Researcher: The target is a DUF4296 domain-containing protein from Spirosoma.

Target sequence: MLLSGWLVAACTAPENKPPEHLLTQDQMASILIDVHLAEAKISRINLHSTDSANIVYKHLEGAIFKKNGVDTATYRKSYIFYSSHPADMEAIYKRVTEELKKKVDAHSPKTS

Starting antibody Fv: VH: QVQLKQSDAELVKPGASVKISCKASGYTDPYKFFHWVKQKPEQGLDWIGYIDLHLGVIKYNEKFKDKVTLTADKSSSTASMHLNSLTSEDSAVYFCKRDEVGFSYWGQGTTLTVSS VL: DILMTQSHKFMSTSVGDRVSITCKASQDIRKYLAWYQQKPGRSPKVLIYSATTRHTGVPDRFTGSGSGTDFTLTISNVQSEDLTDYFCQQYYSLPQTFGVGTKLELK

A model of the two together, with the target as the first chain:
């Protein structure tokens, strides 16, 4: 009788396996644009403690997820998946970087 | 411009542990992945892994997963690499780098010498 | 893992010459390839990314070409400061992998 002693580690998912509700690259980019804008806003406010900055960020994060119709788990699983796929993550961040530059340029005074 | 400053060279004994740090300064762009790379003299470069500052996602090259622990501190923009159970095979220059879209910035490197 | 092969560990050249350094990926990496220059005792400096895009401030004499599996870094009008190490890197998938490098030497 060959009993391998095999136990399935059902609670671990391979990093290359897409989650059930994987956000599209465009959805990820839209959320990340809002996330990075929130981070920039907190930096400009110059809060005196890390605890205060984290509280403010969590508030903004909740609004971002509500605006985009996503829950925290779906966002986190999608982010982790794309983080394992550098080509996909680069494509996402190409759009994020382009949109963030537009928003910075739109709020900057003209210098010419 | 982003600058990456790594901790000083280390001389340590076999069996010890060491922590190498990498601090980012200058313009902070949204793509905040800190990668670590090992370079031995006259050999190729080995990608060790990365950690991000957004969600703290960590990925290891399988060949380093039992040797290395990556951590990061978002408030100080500092990534750290802990190497355990050091042997002479761990003697190398260790680089941190940050990938941006299509290119990367590299730290100055930290020379680790494990001498018996 | 994607193997990056640079077929020549050393290449001899003269100042003013044109030299081409090759890099071959073991599978299709599309355009997700970077070229680096590394001088002794220093960290790598990116020359080319996305296979063909020259990084800001890199002289025009450096040109990247290719896609898929076969890539070339061409240095026209070689200067004395160009006589150092060059390697490729793929960032298509994890783990990121590097060529072992090609050292340009004075003929």
């Amino acid at each position: 009788m060959l009993l391998s002693g095999w136990l399935v580690a059902a609670c671990t998912a391979p990093e290359n396996k897409p989650p059930e509700h994987l956000l599209t690259q465009d959805q990820m980019a839209s959320i990340l644009i809002d996330v990075h804008l929130a981070e920039a806003k907190i930096s400009r406010i110059n809060l005196h403690s890390t605890d205060s900055a984290n509280i403010v960020y969590k508030h903004l994060e909740g609004a971002i997820f509500k605006k985009n119709g996503v829950d925290t788990a779906t966002y986190r699983k999608s982010y982790i998946f794309y983080s394992s796929h550098p080509a996909d993550m680069e494509a996402i961040y190409k759009r994020v970087t382009e949109e963030l530059k537009k928003k910075v340029d739109a709020h900057s005074p003209k210098t010419s | 411009q982003v600058q990456l400053k790594q901790s000083d060279a280390e001389l340590v004994k076999p069996g010890a542990s060491v922590k190498i740090s990498c601090k980012a300064s200058g313009y902070t762009d949204p793509y905040k992945f800190f990668h670590w790379v090992k370079q031995k003299p006259e050999q190729g470069l080995d990608w060790i892994g990365y950690i991000d500052l957004h969600l703290g996602v960590i990925k290891y090259n399988e060949k380093f997963k039992d040797k290395v622990t990556l951590t990061a501190d978002k408030s100080s923009s500092t990534a750290s690499m802990h190497l355990n159970s050091l042997t002479s095979e761990d003697s190398a220059v260790y680089f941190c780098k940050r990938d941006e879209v299509g290119f990367s910035y590299w730290g100055q490197g930290t020379t680790l010498t494990v001498s018996s | 893992d994607i193997l990056m092969t640079q077929s020549h560990k050393f290449m001899s050249t003269s100042v003013g010459d044109r030299v081409s350094i090759t890099c071959k990926a073991s599978q299709d990496i599309r355009k997700y390839l970077a070229w680096y220059q590394q001088k002794p005792g220093r960290s790598p400096k990116v020359l080319i990314y996305s296979a063909t895009t020259r990084h800001t401030g890199v002289p025009d004499r450096f040109t990247g070409s290719g896609s898929g599996t076969d890539f070339t870094l061409t240095i026209s009008n070689v200067q004395s400061e160009d006589l150092t190490d060059y390697f490729c890197q793929q960032y298509y998938s994890l783990p990121q992998t590097f060529g072992v490098g090609t050292k340009l030497e004075l003929k």

Modeller: All structures and effects on binding here are computed predictions, with nothing measured.

Researcher: With each chain numbered sequentially, the first step is VH Pro30→Leu + VH Val57→His. In CDR-H1, Pro30 rests against target His36, Tyr93 and Leu100, its backbone hydrogen-bonding to His36. In CDR-H2, Val57 meets target Tyr79. What happens?

Modeller: The pair is expected to enhance affinity and is carried forward. VH Leu30 contacts target His36 and Tyr93 without the backbone bond, while VH His57 meets target Ile80 and hydrogen-bonds to Glu15. Either edit could be responsible.

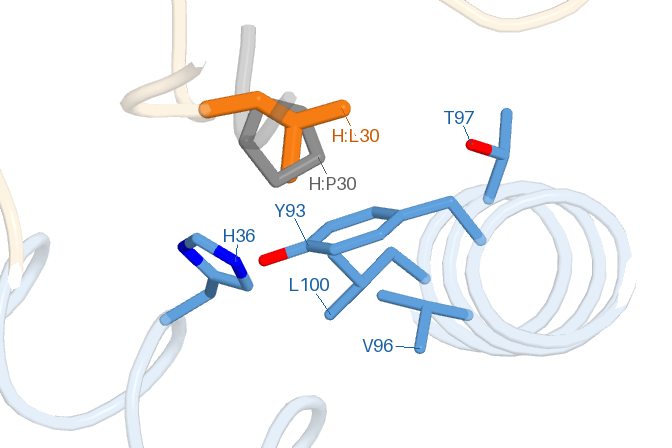
VH Pro30→Leu, with the old side chain gray, the new one orange, and target residues including His36, Tyr93 and Leu100 blue. Dashes in these pictures mark polar contacts in a single prediction; the text counts only contacts that most of the models share.

Researcher: What about VL Leu94→Val in CDR-L3? The leucine lies against target Ser84 and Pro86.

Modeller: Expected affinity falls, so leucine stays. Valine keeps both neighbours and adds a backbone hydrogen bond with target Ser84, so the contacts leave the loss unexplained.

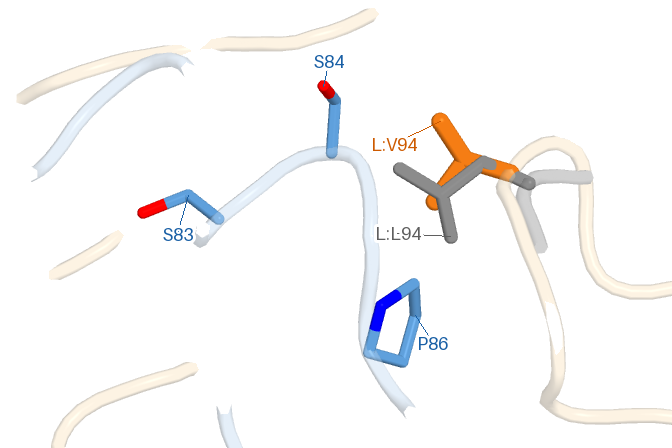
VL Leu94→Val beside target Ser83, Ser84 and Pro86.

Researcher: And VH Tyr31→Met in CDR-H1, where tyrosine now only grazes target Tyr93?

Modeller: This is expected to enhance affinity and joins the best design so far. Methionine settles against target Tyr93, perhaps because a flexible chain fits that ring more easily.

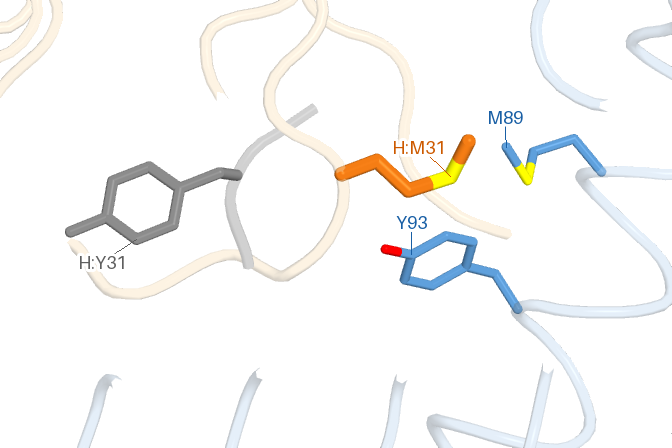
VH Tyr31→Met near target Met89 and Tyr93, with the old binder laid onto the new pose.

Researcher: VH Asp52 in CDR-H2 touches and hydrogen-bonds to target Tyr79. What does VH Asp52→Lys do?

Modeller: It is expected to reduce affinity sharply and is dropped. The variant cannot be placed reliably, but a longer, positive side chain probably cannot replace aspartate as an acceptor for the tyrosine hydroxyl.

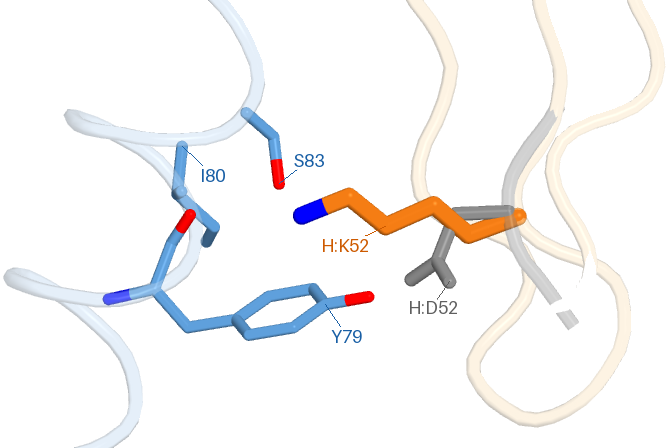
VH Asp52→Lys laid onto the earlier design's pose, near target Tyr79, Ile80 and Ser83.

Researcher: Next is VH Tyr50→Ile + VL Tyr91→Arg. Tyr50 in CDR-H2 contacts target Ser83 and hydrogen-bonds to its backbone; Tyr91 in CDR-L3 brushes target Pro86, Ala87 and Glu90.

Modeller: Predicted affinity is about the same, and neither is kept. VL Arg91 forms a salt bridge with target Glu90, while VH Ile50 hardly reaches target Ser83. A gain and a loss may cancel.

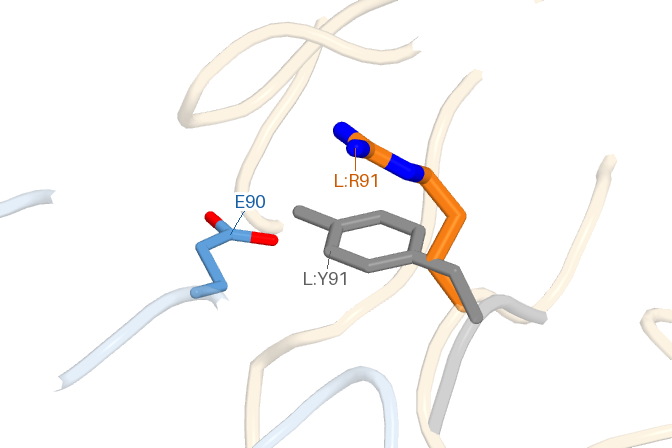
VL Tyr91→Arg beside target Glu90.

Researcher: How about VH Leu30→Asn + VL Ser93→Tyr? Leu30 now sits among target His36, Tyr93, Thr97 and Leu100, and Ser93 in CDR-L3 skims target Pro86.

Modeller: Together they are expected to reduce affinity, so both are discarded. VH Asn30 hydrogen-bonds to target Thr97 but gives up leucine's packing, and VL Tyr93 finds no stable partner. Lost nonpolar contact is a plausible cause, though neither edit is isolated.

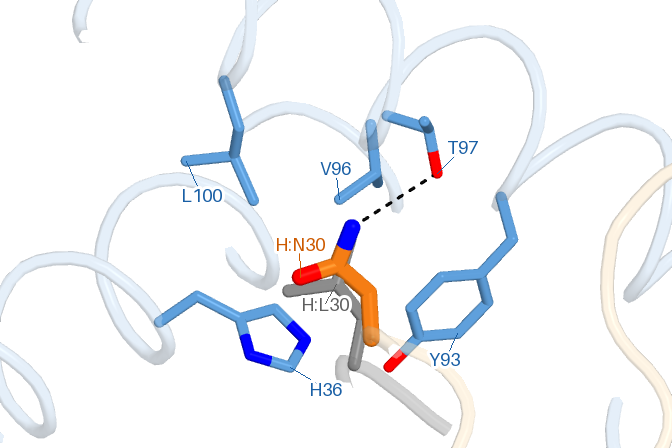
VH Leu30→Asn among target His36, Tyr93, Thr97 and Leu100.

Researcher: What of VL Tyr91→Gln alone, given tyrosine's faint contact with target Pro86, Ala87 and Glu90?

Modeller: Little change in affinity is expected, and tyrosine remains. Glutamine merely grazes target Pro86 and Ala87, apparently exchanging one marginal contact for another.

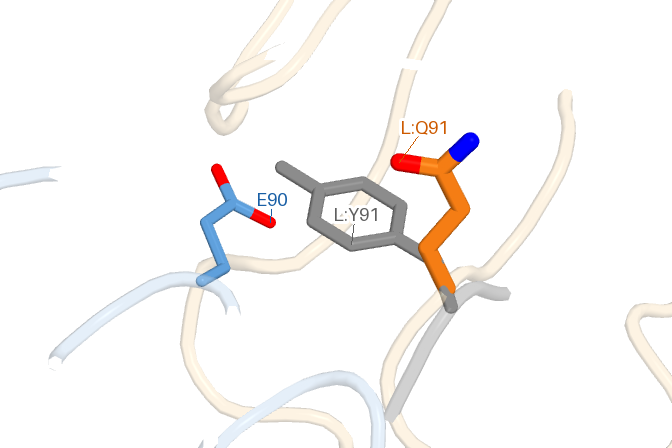
VL Tyr91→Gln beside target Glu90.

Researcher: Then comes VH Phe33→Arg + VL Tyr92→Phe. Phe33 in CDR-H1 presses against target Tyr79, Ser83 and Met89. Tyr92 in CDR-L3 rests on target Ala87, their backbones hydrogen-bonded.

Modeller: This step is expected to reduce affinity and is set aside. VL Phe92 preserves tyrosine's contacts. VH Arg33 hydrogen-bonds to target Tyr79 and Ser83 but leaves Met89, and VH Tyr50 loses its hydrogen bond. That suggests, without proving, that the VH edit is the costly one.

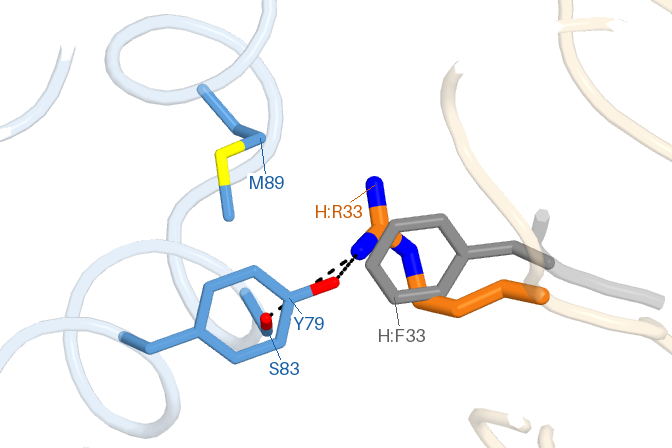
VH Phe33→Arg with target Tyr79, Ser83 and Met89.

Researcher: And VH Lys32→Asn + VL Tyr92→Asn? Lys32 in CDR-H1 just reaches target Glu39, and Tyr92 has that hold on target Ala87.

Modeller: Affinity is expected to drop, so neither stays. VH Asn32 has no consistent contact, and VL Asn92 loses the backbone bond, only brushing target Pro86 and Ala87. A ring may help position that backbone, although losing the positive charge could also matter.

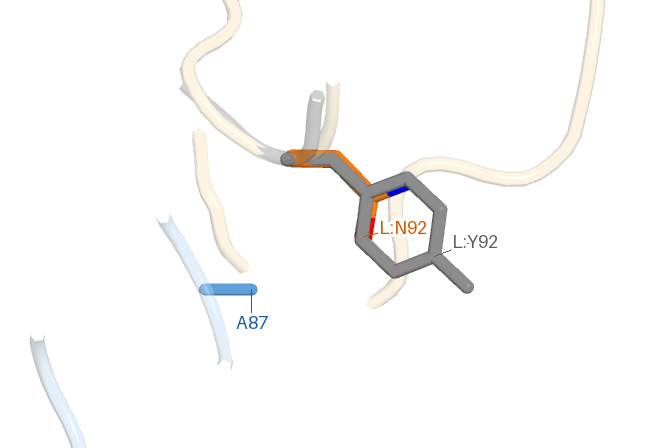
VL Tyr92→Asn beside target Ala87.

Researcher: What does VH Phe33→Leu do alone, replacing the ring against target Tyr79, Ser83 and Met89?

Modeller: It is expected to reduce affinity, and phenylalanine is retained. Leucine keeps only target Ser83, and VH Tyr50 again loses its hydrogen bond. Hydrophobicity alone seems insufficient without the ring's reach and shape.

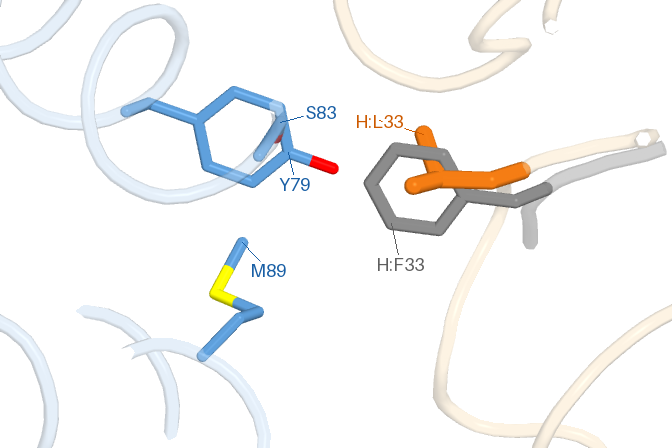
VH Phe33→Leu with target Tyr79, Ser83 and Met89.

Researcher: Consider VH His54→Trp + VL Tyr91→Asn. His54 in CDR-H2 hydrogen-bonds to target Tyr75 and leans on Tyr79; VL Tyr91 still has its glancing contacts.

Modeller: Expected affinity holds roughly level, and the pair is not adopted. VH Trp54 spreads across target Val35, His36, Glu39, Tyr57 and Tyr79, while VL Asn91 meets target Pro86. Broader packing may only repay the lost hydrogen bond.

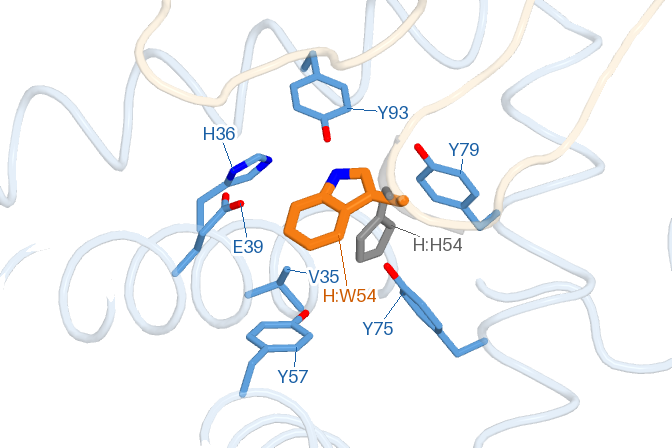
VH His54→Trp among target Val35, His36, Glu39, Tyr57, Tyr75 and Tyr79.

Researcher: What about VH Tyr50→Phe + VL Ser50→Gly? The tyrosine bonds to the backbone of target Ser83, and the serine, in CDR-L2, skims target Glu90.

Modeller: No real shift in affinity is expected, so the best design so far stands. VH Phe50 contacts target Ser83 without the bond, and VL Gly50 makes no lasting contact. New hydrogen bonds from VH His57 and Lys59 to target Ser83 and Ser84, respectively, may compensate.

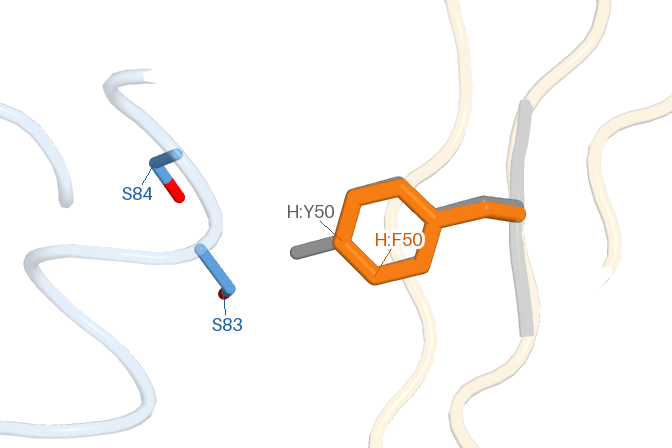
VH Tyr50→Phe beside target Ser83 and Ser84.

Researcher: VH Leu55 in CDR-H2 lies against target Arg76 and Tyr79. How does VH Leu55→Arg fare?

Modeller: A large loss of affinity is expected, and leucine stays. No dependable pose emerges, though a positive charge near target Arg76 could be repelled.

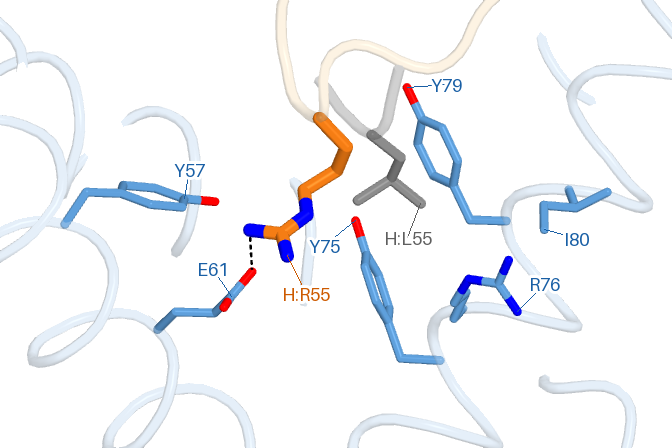
VH Leu55→Arg near target Tyr75, Arg76, Tyr79 and Ile80.

Researcher: And VH His54→Met + VH His57→Trp? The first histidine engages target Tyr75 and Tyr79, the second target Ile80.

Modeller: They are expected to reduce affinity greatly and are dropped. Their contacts are uncertain. Losing the bond to target Tyr75 is tolerated in the VH Trp54 variant, so methionine may lack compensating packing, or VH Trp57 may be too bulky.

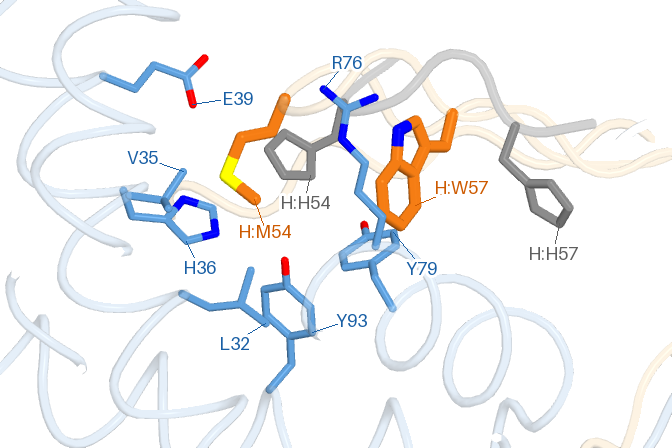
VH His54→Met + VH His57→Trp with target Val35, His36, Arg76 and Tyr79.

Researcher: Next is VH Asp29→Gln + VL Tyr91→His. Asp29 in CDR-H1 has no regular target partner, and Tyr91 grazes target Pro86, Ala87 and Glu90.

Modeller: This pair is expected to enhance affinity, and both are carried forward. VL His91 hydrogen-bonds to target Glu90, and VL Tyr32 gains a bond to the backbone of target Ala87. These bonds may explain the gain, but VH Gln29, though still without a partner, could contribute indirectly.

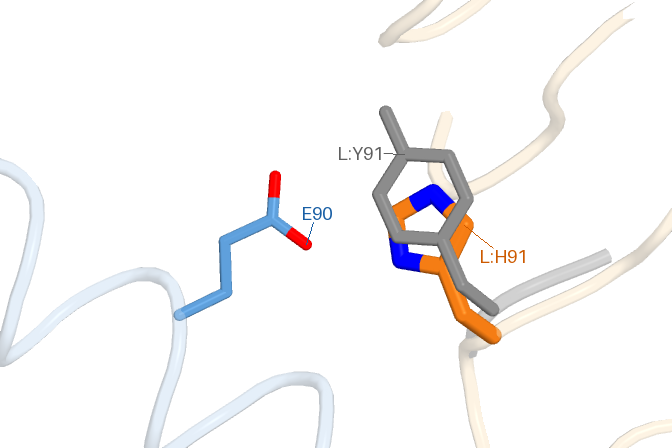
VL Tyr91→His beside target Glu90.

Researcher: What follows from VH Asp52→Trp + VH His57→Phe? The aspartate bonds to target Tyr79, and the histidine touches target Ile80.

Modeller: Predicted affinity falls steeply, and neither is kept. There is no trustworthy pose to inspect; the larger rings may crowd the target helix while removing a hydrogen bond.

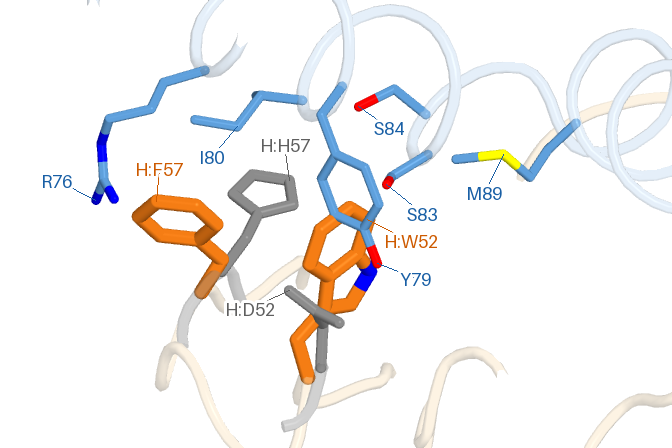
VH Asp52→Trp + VH His57→Phe laid onto the earlier design's pose, near target Tyr79, Ile80 and Ser83.

Researcher: And VH Phe33→Leu + VL Tyr92→Asp? Phe33 now contacts target Ser83 and Met89, while Tyr92 keeps its packing and backbone bond with target Ala87.

Modeller: The combination is expected to reduce affinity severely and is rejected. Both new residues make only faint contacts, VH Leu30 loses target His36 and Tyr93, and VH Tyr50 loses its hydrogen bond. Removing both rings seems to loosen the wider interface.

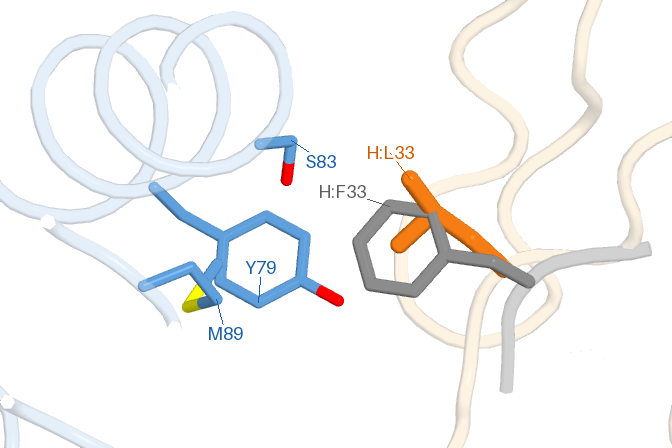
VH Phe33→Leu near target Tyr79, Ser83 and Met89.

Researcher: Which design comes out best overall?

Modeller: The one carrying VH Asp29→Gln + VH Pro30→Leu + VH Tyr31→Met + VH Val57→His + VL Tyr91→His. Its interface is confidently modelled, and its expected affinity is far above the starting design's.

Final sequence: VH: QVQLKQSDAELVKPGASVKISCKASGYTQLMKFFHWVKQKPEQGLDWIGYIDLHLGHIKYNEKFKDKVTLTADKSSSTASMHLNSLTSEDSAVYFCKRDEVGFSYWGQGTTLTVSS VL: DILMTQSHKFMSTSVGDRVSITCKASQDIRKYLAWYQQKPGRSPKVLIYSATTRHTGVPDRFTGSGSGTDFTLTISNVQSEDLTDYFCQQHYSLPQTFGVGTKLELK

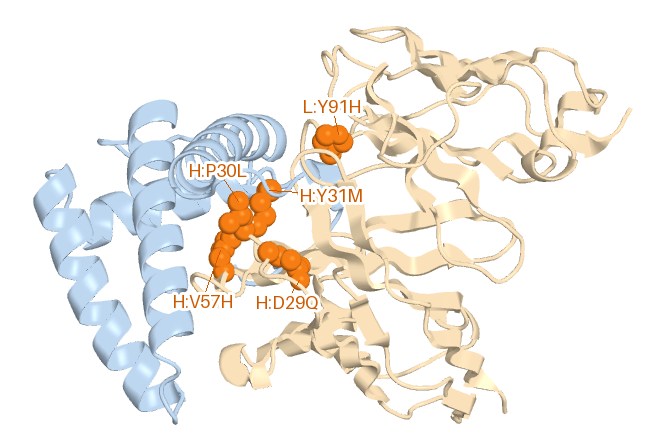
The final complex, with the target pale blue, the binder pale orange and side chains that differ from the start as orange spheres.

Researcher: What does this target want from a binder?

Modeller: The predictions favor nonpolar side chains around target Tyr93, supplied by VH Leu30 and Met31, and aromatic rings at VH 33, against target Ser83 and Met89, and VL 92, against target Ala87. Around target Tyr79 and Ile80, they favor a small acceptor at VH 52, leucine at VH 55 and histidine at VH 57. Leucine is preferred to valine at VL 94.

VH 50, VH 54 and VL 91 tolerate some substitutions, with VL His91 offering a hydrogen bond to target Glu90. Preferences drawn from paired edits remain tentative.

The predictions argue against positive charge at VH 52 or 55, the paired CDR-H2 edits that put a larger ring at VH 57, and trading the packing at VH 30, VH 33 or VL 92 for polar side chains.